How does a small helical protein hold on to a surface that mixes oily side chains with charged ones? That is the problem posed by this site on an allophanate hydrolase C-terminal domain-containing protein from Pseudonocardiaceae. Covering nonpolar surface is generally favorable, but any polar group stripped of its water needs a new partner.

The target sequence is: MTLMFFNGGAMRGEPLHHLLEGAPFVAEAKTAPKYRFYAVGDQCPALYPVSHGGAAVIGEVYDVSLDDLRDKVLPSEPHELELGVVELADGSSAFAMLLRRPYTSHVALRDITDVGDWRAYKASA

The starting design, a 73-residue minibinder, is: SVLKELIDTYEEYVKTGDVEKFVEDLEEALEKTDDLRIASLILNGIFNWSSPSFLKSFYKYAKWLYERELANQ

Co-folded model of the target and the binder:
Amino acid sequence: MTLMFFNGGAMRGEPLHHLLEGAPFVAEAKTAPKYRFYAVGDQCPALYPVSHGGAAVIGEVYDVSLDDLRDKVLPSEPHELELGVVELADGSSAFAMLLRRPYTSHVALRDITDVGDWRAYKASA
Amino acid sequence: SVLKELIDTYEEYVKTGDVEKFVEDLEEALEKTDDLRIASLILNGIFNWSSPSFLKSFYKYAKWLYERELANQ
Repeated sequence: MTLMFFNGGAMRGEPLHHLLEGAPFVAEAKTAPKYRFYAVGDQCPALYPVSHGGAAVIGEVYDVSLDDLRDKVLPSEPHELELGVVELADGSSAFAMLLRRPYTSHVALRDITDVGDWRAYKASA
Repeated sequence: SVLKELIDTYEEYVKTGDVEKFVEDLEEALEKTDDLRIASLILNGIFNWSSPSFLKSFYKYAKWLYERELANQ
């Protein structure tokens, strides 16, 4: 069982959800309160781990095979993101896409940590 | 260990430029680990081999994890 936390376009009702066809939905979840949350070019969300000043971010957990992760999920992700591991609110760990460190000062970032939910952010934009 | 394999794989790639072998070796290493951090590092290497700056970060992080592994023995 390979758990991945999704907080953007692959969630239910979002444009890229078809990438998770065949991957069992496990749960709605939040991260531990250890992350900042960004809109990257207003096109995709990104998590970034911090030592302080973080919040919980809302998302969904799926059971994604390593083959599907390699062949379907990762090829669809933007260059600004890389695969990492996050702590969930229940103390468990899951794969998730993280903002790459060089892009943390990129001018196209909007800090949306106070919203903490991509679907809510998109609805309010 | 799998981390030592990652380190060795990068160092060989720098010497040879053999992308096919680099990717093949990382795919083999992926089958050997159940540690999510190590798996994520391997997958990042596979997808970002064409970025020299990213691969330097990959190597630095693999070495950092390996040093911690040795310190815990």

Every structure and binding effect described here is a computational prediction, not a measurement. Mutations are always in the binder, and each variant is built on, and compared with, the best design so far.

## Variant 1: N44F/F47L

Q: How does N44F/F47L compare with the starting design?

A: It is predicted to underperform. In binder helix 3, an amide becomes an aromatic ring and a nearby ring becomes a leucine. Neither design can be placed reliably on the target, so contacts offer no explanation, and we cannot blame either mutation alone.

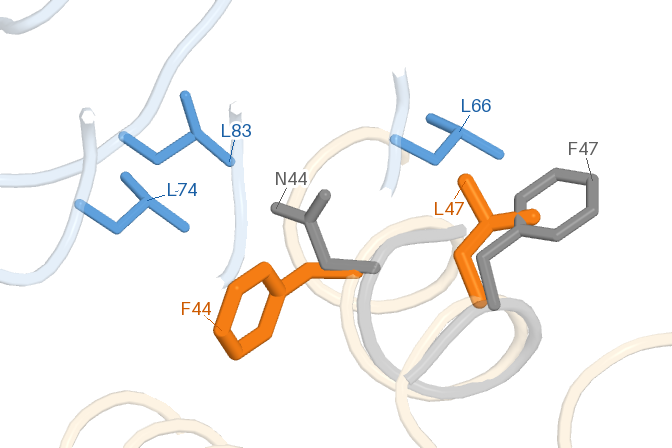
N44F/F47L near target L66, L74 and L83, with the old binder laid onto the new pose, old side chains gray, new ones orange and target residues blue. In every panel, a dashed line is a polar contact in that particular model; only those that persist from model to model count as bonds in the text.

## Variant 2: N44D

Q: What does N44D do to binding strength?

A: Predicted binding strength decreases. Aspartate keeps roughly the shape of asparagine while adding a negative charge to helix 3. With the binding geometry unsettled, we cannot say what that charge meets.

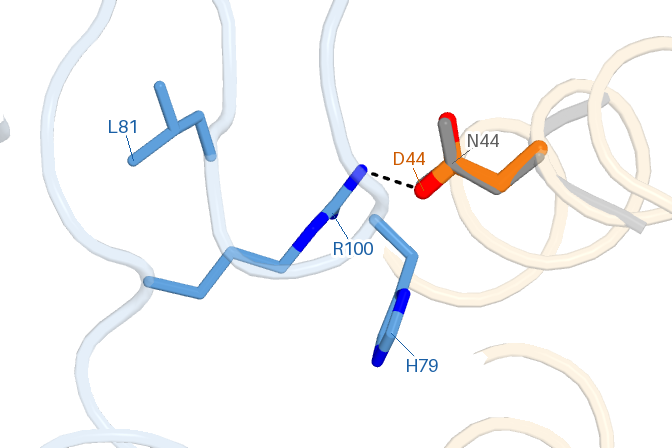
N44D near target H79, L81 and R100, with the old binder laid onto the new pose.

## Variant 3: F54E

Q: Does F54E help or hurt?

A: Neither, by prediction. Trading a ring for a carboxylate in helix 4 is a big chemical change, but the binder's placement is uncertain with either. We keep F54.

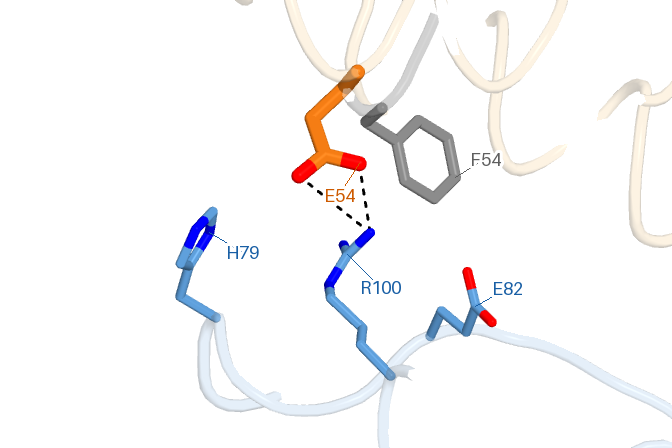
F54E with target H79, E82 and R100.

## Variant 4: N44H

Q: Is N44H likely to strengthen binding?

A: No, it is expected to weaken it. Histidine offers hydrogen bonding from a larger, ring-shaped side chain in helix 3. No dependable arrangement of the two proteins emerges, so the cause stays open.

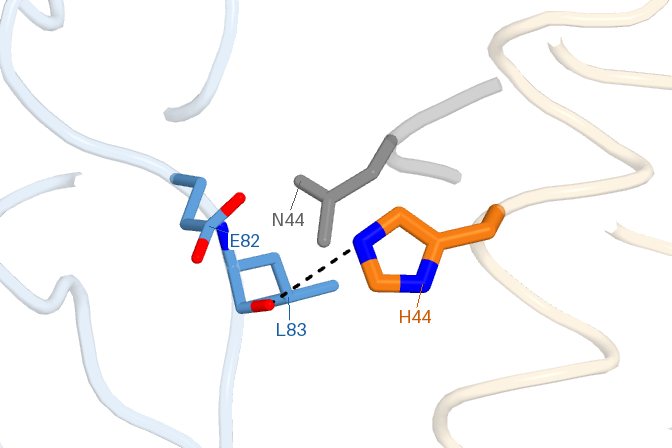
N44H with target E82 and L83.

## Variant 5: S40Y

Q: How does S40Y fare against the best design so far?

A: It falls short in the prediction. A small hydroxyl side chain in helix 3 becomes a bulky phenol. The position may have little room, though there are no trustworthy contacts to confirm that.

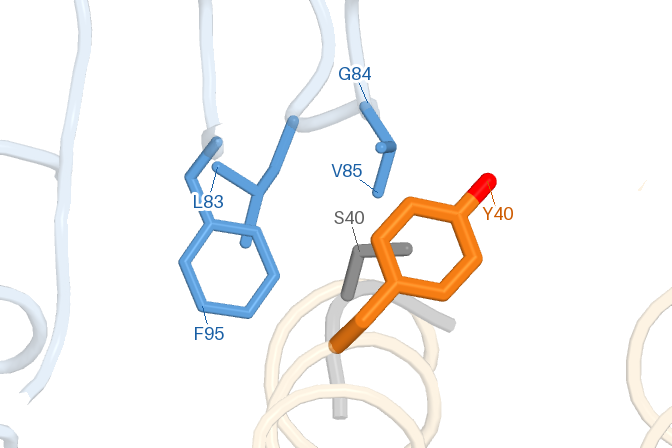
S40Y with target L83, G84, V85 and F95.

## Variant 6: L36F/L43E

Q: What is the impact of L36F/L43E on binding?

A: Computed binding strength drops. One helix 3 leucine becomes aromatic and the other acidic. The binder still has no well-defined position, and the two effects cannot be separated. The starting design remains our reference.

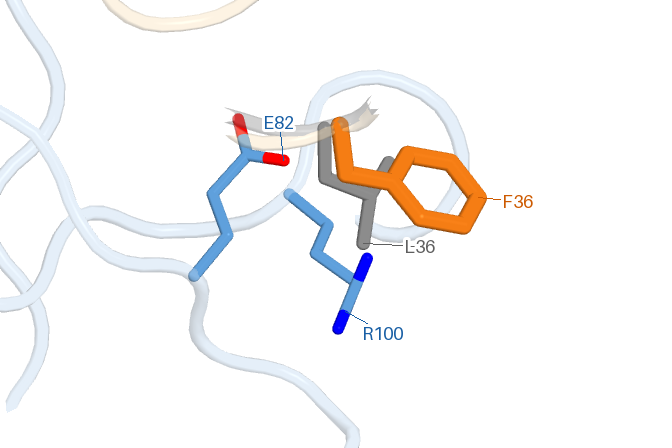
L36F with target E82 and R100, the old binder laid onto the new pose.

## Variant 7: S40A/Y61R

Q: Does S40A/Y61R help or hurt?

A: It helps predicted binding, and the binder now takes up a well-defined position. A40 in helix 3 rests against target L83, G84 and F95, while R61 in helix 4 forms a salt bridge with target E82.

A methyl group plausibly suits that nonpolar strand surface better than a hydroxyl, and alanine also favors helices. Arginine supplies a positive charge that tyrosine lacks. Either mutation or both could account for the gain, and both are carried forward.

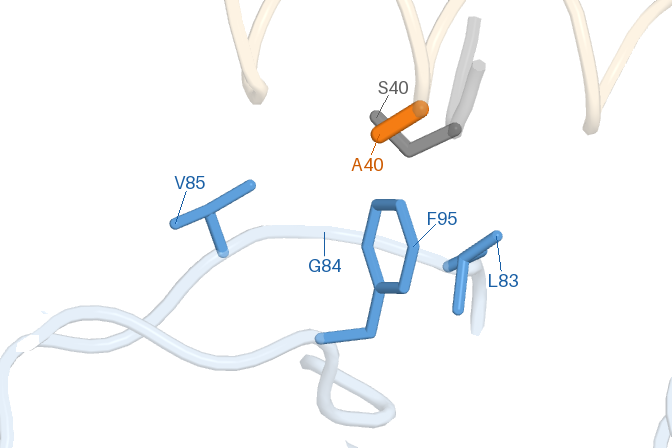
S40A with target L83, G84, V85 and F95.

## Variant 8: A39G

Q: Is A39G likely to tighten binding?

A: No, modelled binding weakens. The methyl group of A39 in helix 3 touches target F95, whereas glycine makes no lasting contact with the target. That loss probably matters, and glycine's flexibility may also loosen the helix.

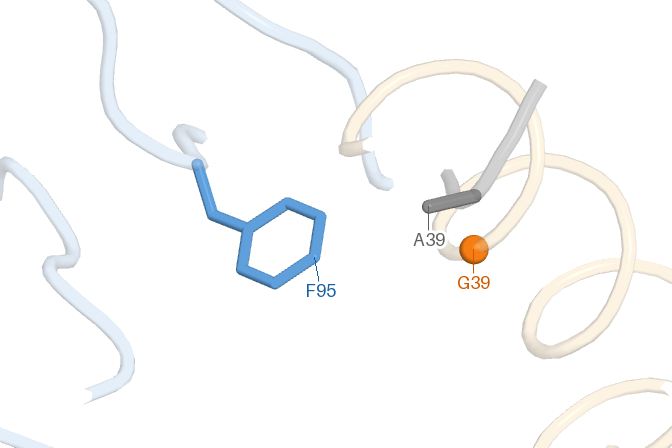
A39G with target F95.

## Variant 9: L36F

Q: How does L36F on its own compare with the best design so far?

A: It is predicted to do worse. L36 in helix 3 lies against target V85, S93 and F95, and with phenylalanine the binder's placement becomes uncertain again. Both side chains are hydrophobic, so shape is the likely issue: a rigid, flat ring may not fit where branched leucine does.

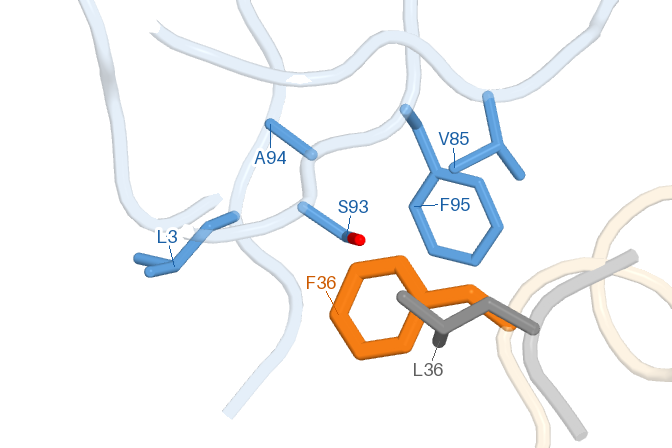
L36F with target V85, S93, A94 and F95.

## Variant 10: L43S

Q: What happens to binding strength with L43S?

A: It falls sharply in the prediction. L43 in helix 3 nestles against target L66, L83 and F95, spanning helix and strand surfaces. With serine, no reliable binding arrangement remains. A short, polar side chain presumably cannot cover this oily patch, which suggests that L43 is an anchor.

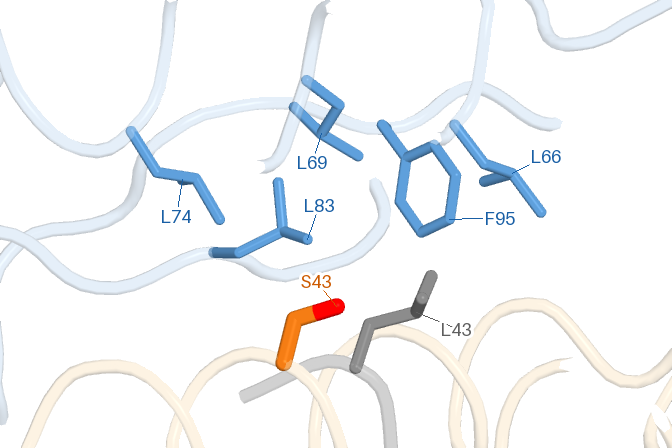
L43S with target L66, L69, L74, L83 and F95.

## Variant 11: A39Q

Q: Does A39Q help or hurt?

A: It is predicted to help. From helix 3, alanine reaches only target F95, while glutamine keeps that contact and extends to target L66. Although its tip is polar, its methylene groups can lie against nonpolar neighbors, perhaps leaving the amide in water. Q39 is carried forward.

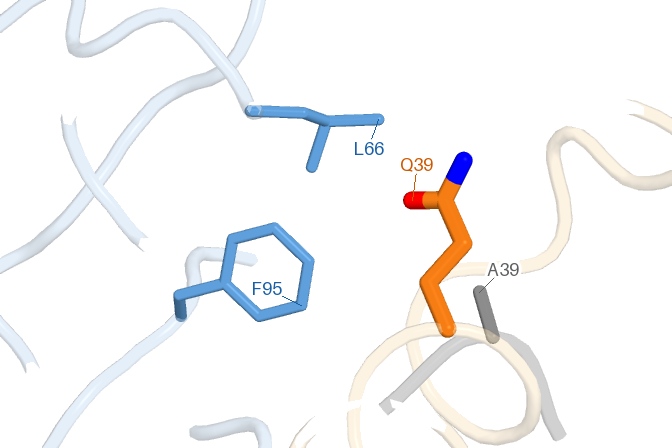
A39Q with target L66 and F95.

## Variant 12: R37Y

Q: Should we expect R37Y to strengthen binding?

A: No, the predicted effect is about neutral. Arginine and tyrosine both lean on target V85 from helix 3. Apparently either a carbon chain or a ring can supply this contact, with little need for charge. R37 stays.

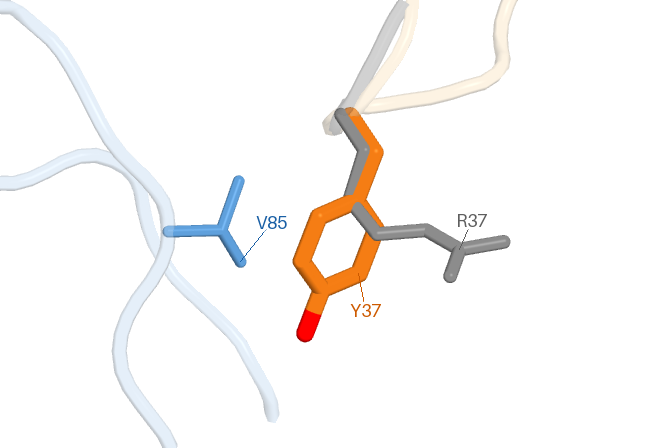
R37Y with target V85.

## Variant 13: Q39F

Q: How does Q39F measure up to the best design so far?

A: It is predicted to underperform by a wide margin. Phenylalanine touches target L66 and F95 just as glutamine does, but a turn away on helix 3, binder L36 loses its contact with target V85. The stiff ring may push the helix out of its seat. A greasier side chain need not be better, even beside a greasy patch.

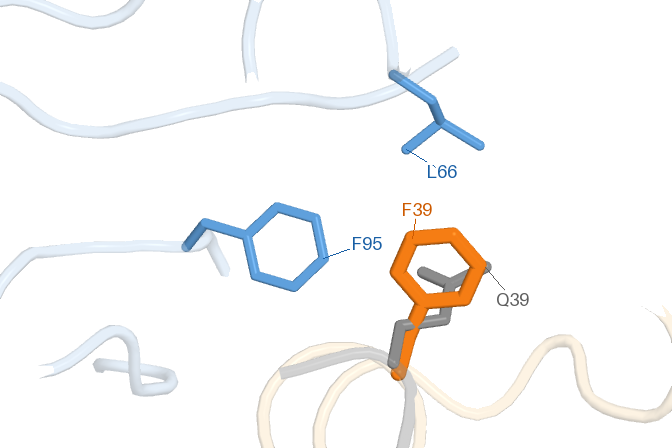
Q39F with target L66 and F95.

## Variant 14: L43Q

Q: How does L43Q affect binding strength?

A: Modelled binding strength decreases. In the best design so far, L43 contacts target L69, R70, L74 and L83; glutamine retains only L83. It has ample length, so, as with serine, the likely shortcoming is the lack of a branched, nonpolar end. The residue that suits position 39 does not suit the next turn of the helix.

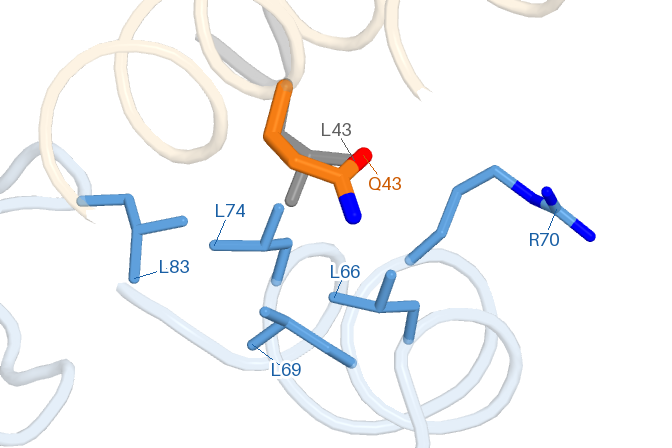
L43Q with target L66, L69, R70, L74 and L83.

## Variant 15: N48D

Q: Does N48D help or hurt?

A: It helps greatly, by prediction. N48 in helix 3 has no persistent partner on the target, whereas aspartate forms a salt bridge with R100 in a target loop. Binder F54 also gains a contact with target Y103.

Since the side chain hardly changes size, charge is the likely cause, and the new ion pair may draw helix 4 closer to the target. D48 is carried forward.

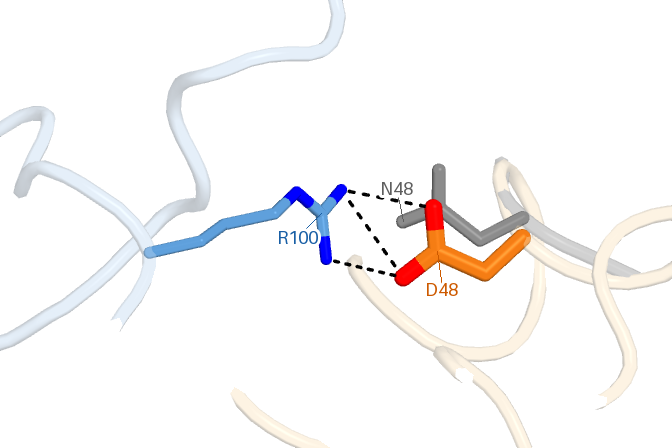
N48D with target R100.

## Variant 16: W64E

Q: Is W64E likely to strengthen binding?

A: No, computed binding is about the same. Neither side chain keeps up any contact with the target from this helix 4 position. The salt bridge between binder R61 and target E82 disappears without evident cost, which hints that it is not essential. We keep W64.

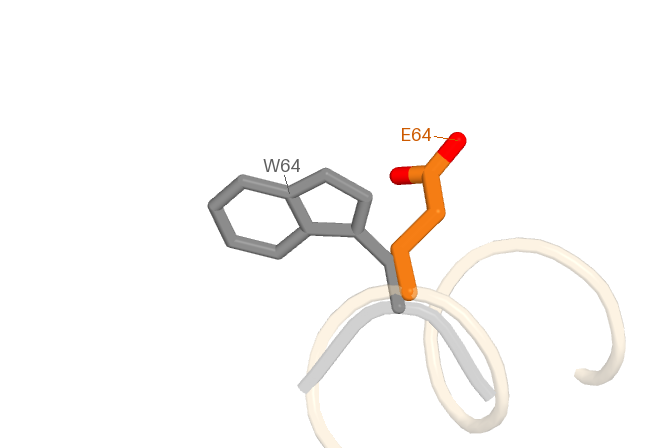
W64E, with no target residue close enough to be drawn.

## Variant 17: F47R

Q: How does F47R compare with the best design so far?

A: It is predicted to outperform it. F47 in helix 3 sits against target R70, L74 and P75. Arginine lies along target L74 and E77 and hydrogen-bonds to the backbone of target L74, E77, P78 and L81. Its guanidinium group probably satisfies carbonyl oxygens around this loop, which a phenyl ring cannot do.

Elsewhere, binder E27 gains a salt bridge with target R70, binder L30 meets target L66, and binder I46 meets target R70. The gains seem to outweigh two costs: R47 lies near the like charge of target R100, and binder L43 loses touch with target L74. R47 is kept.

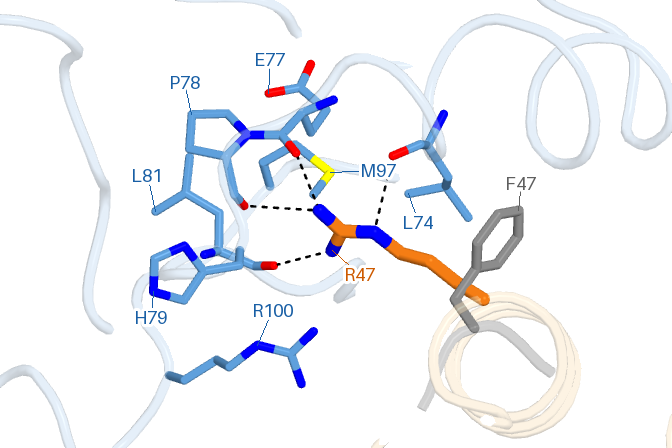
F47R with target L74, E77, P78, L81 and R100.

## The resulting design

The best design overall carries A39Q/S40A/F47R/N48D/Y61R and is predicted to bind far better than the start.

Its sequence is: SVLKELIDTYEEYVKTGDVEKFVEDLEEALEKTDDLRIQALILNGIRDWSSPSFLKSFYKRAKWLYERELANQ

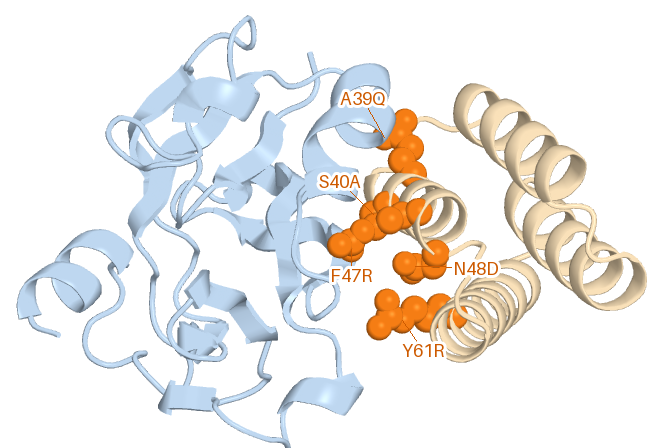
The whole final complex, with the target pale blue, the binder pale orange and side chains that differ from the start as orange spheres.

## What this target wants

The predictions favor an interface carried by binder helix 3, with closely fitted side chains over the target's nonpolar surface. They favor leucine at 36, against target V85 and F95, and leucine at 43, against target L69, R70 and L83. Between them, flexible glutamine does best of the residues tried at 39. Small alanine fits at 40, although its benefit is seen only together with Y61R.

At the target's loops, the predictions favor specific polar partners: arginine at 47 for backbone hydrogen bonds, and aspartate at 48 for target R100. Binder N44 hydrogen-bonds to the backbone of target L83 in the final model, and every variant replacing it fares worse, though all are tested before the binder has a settled position. Around this core, binder E27 and R61 pair with target R70 and E82, while binder L30 and F54 add packing.

The predictions argue against aromatic rings at 36, 39 and 40, glycine at 39, and polar replacements for L43. The substitutions tried at 37 and 64 make little difference. Overall, they favor matching shape on the oily patch, and matching charges and hydrogen bonds beside it.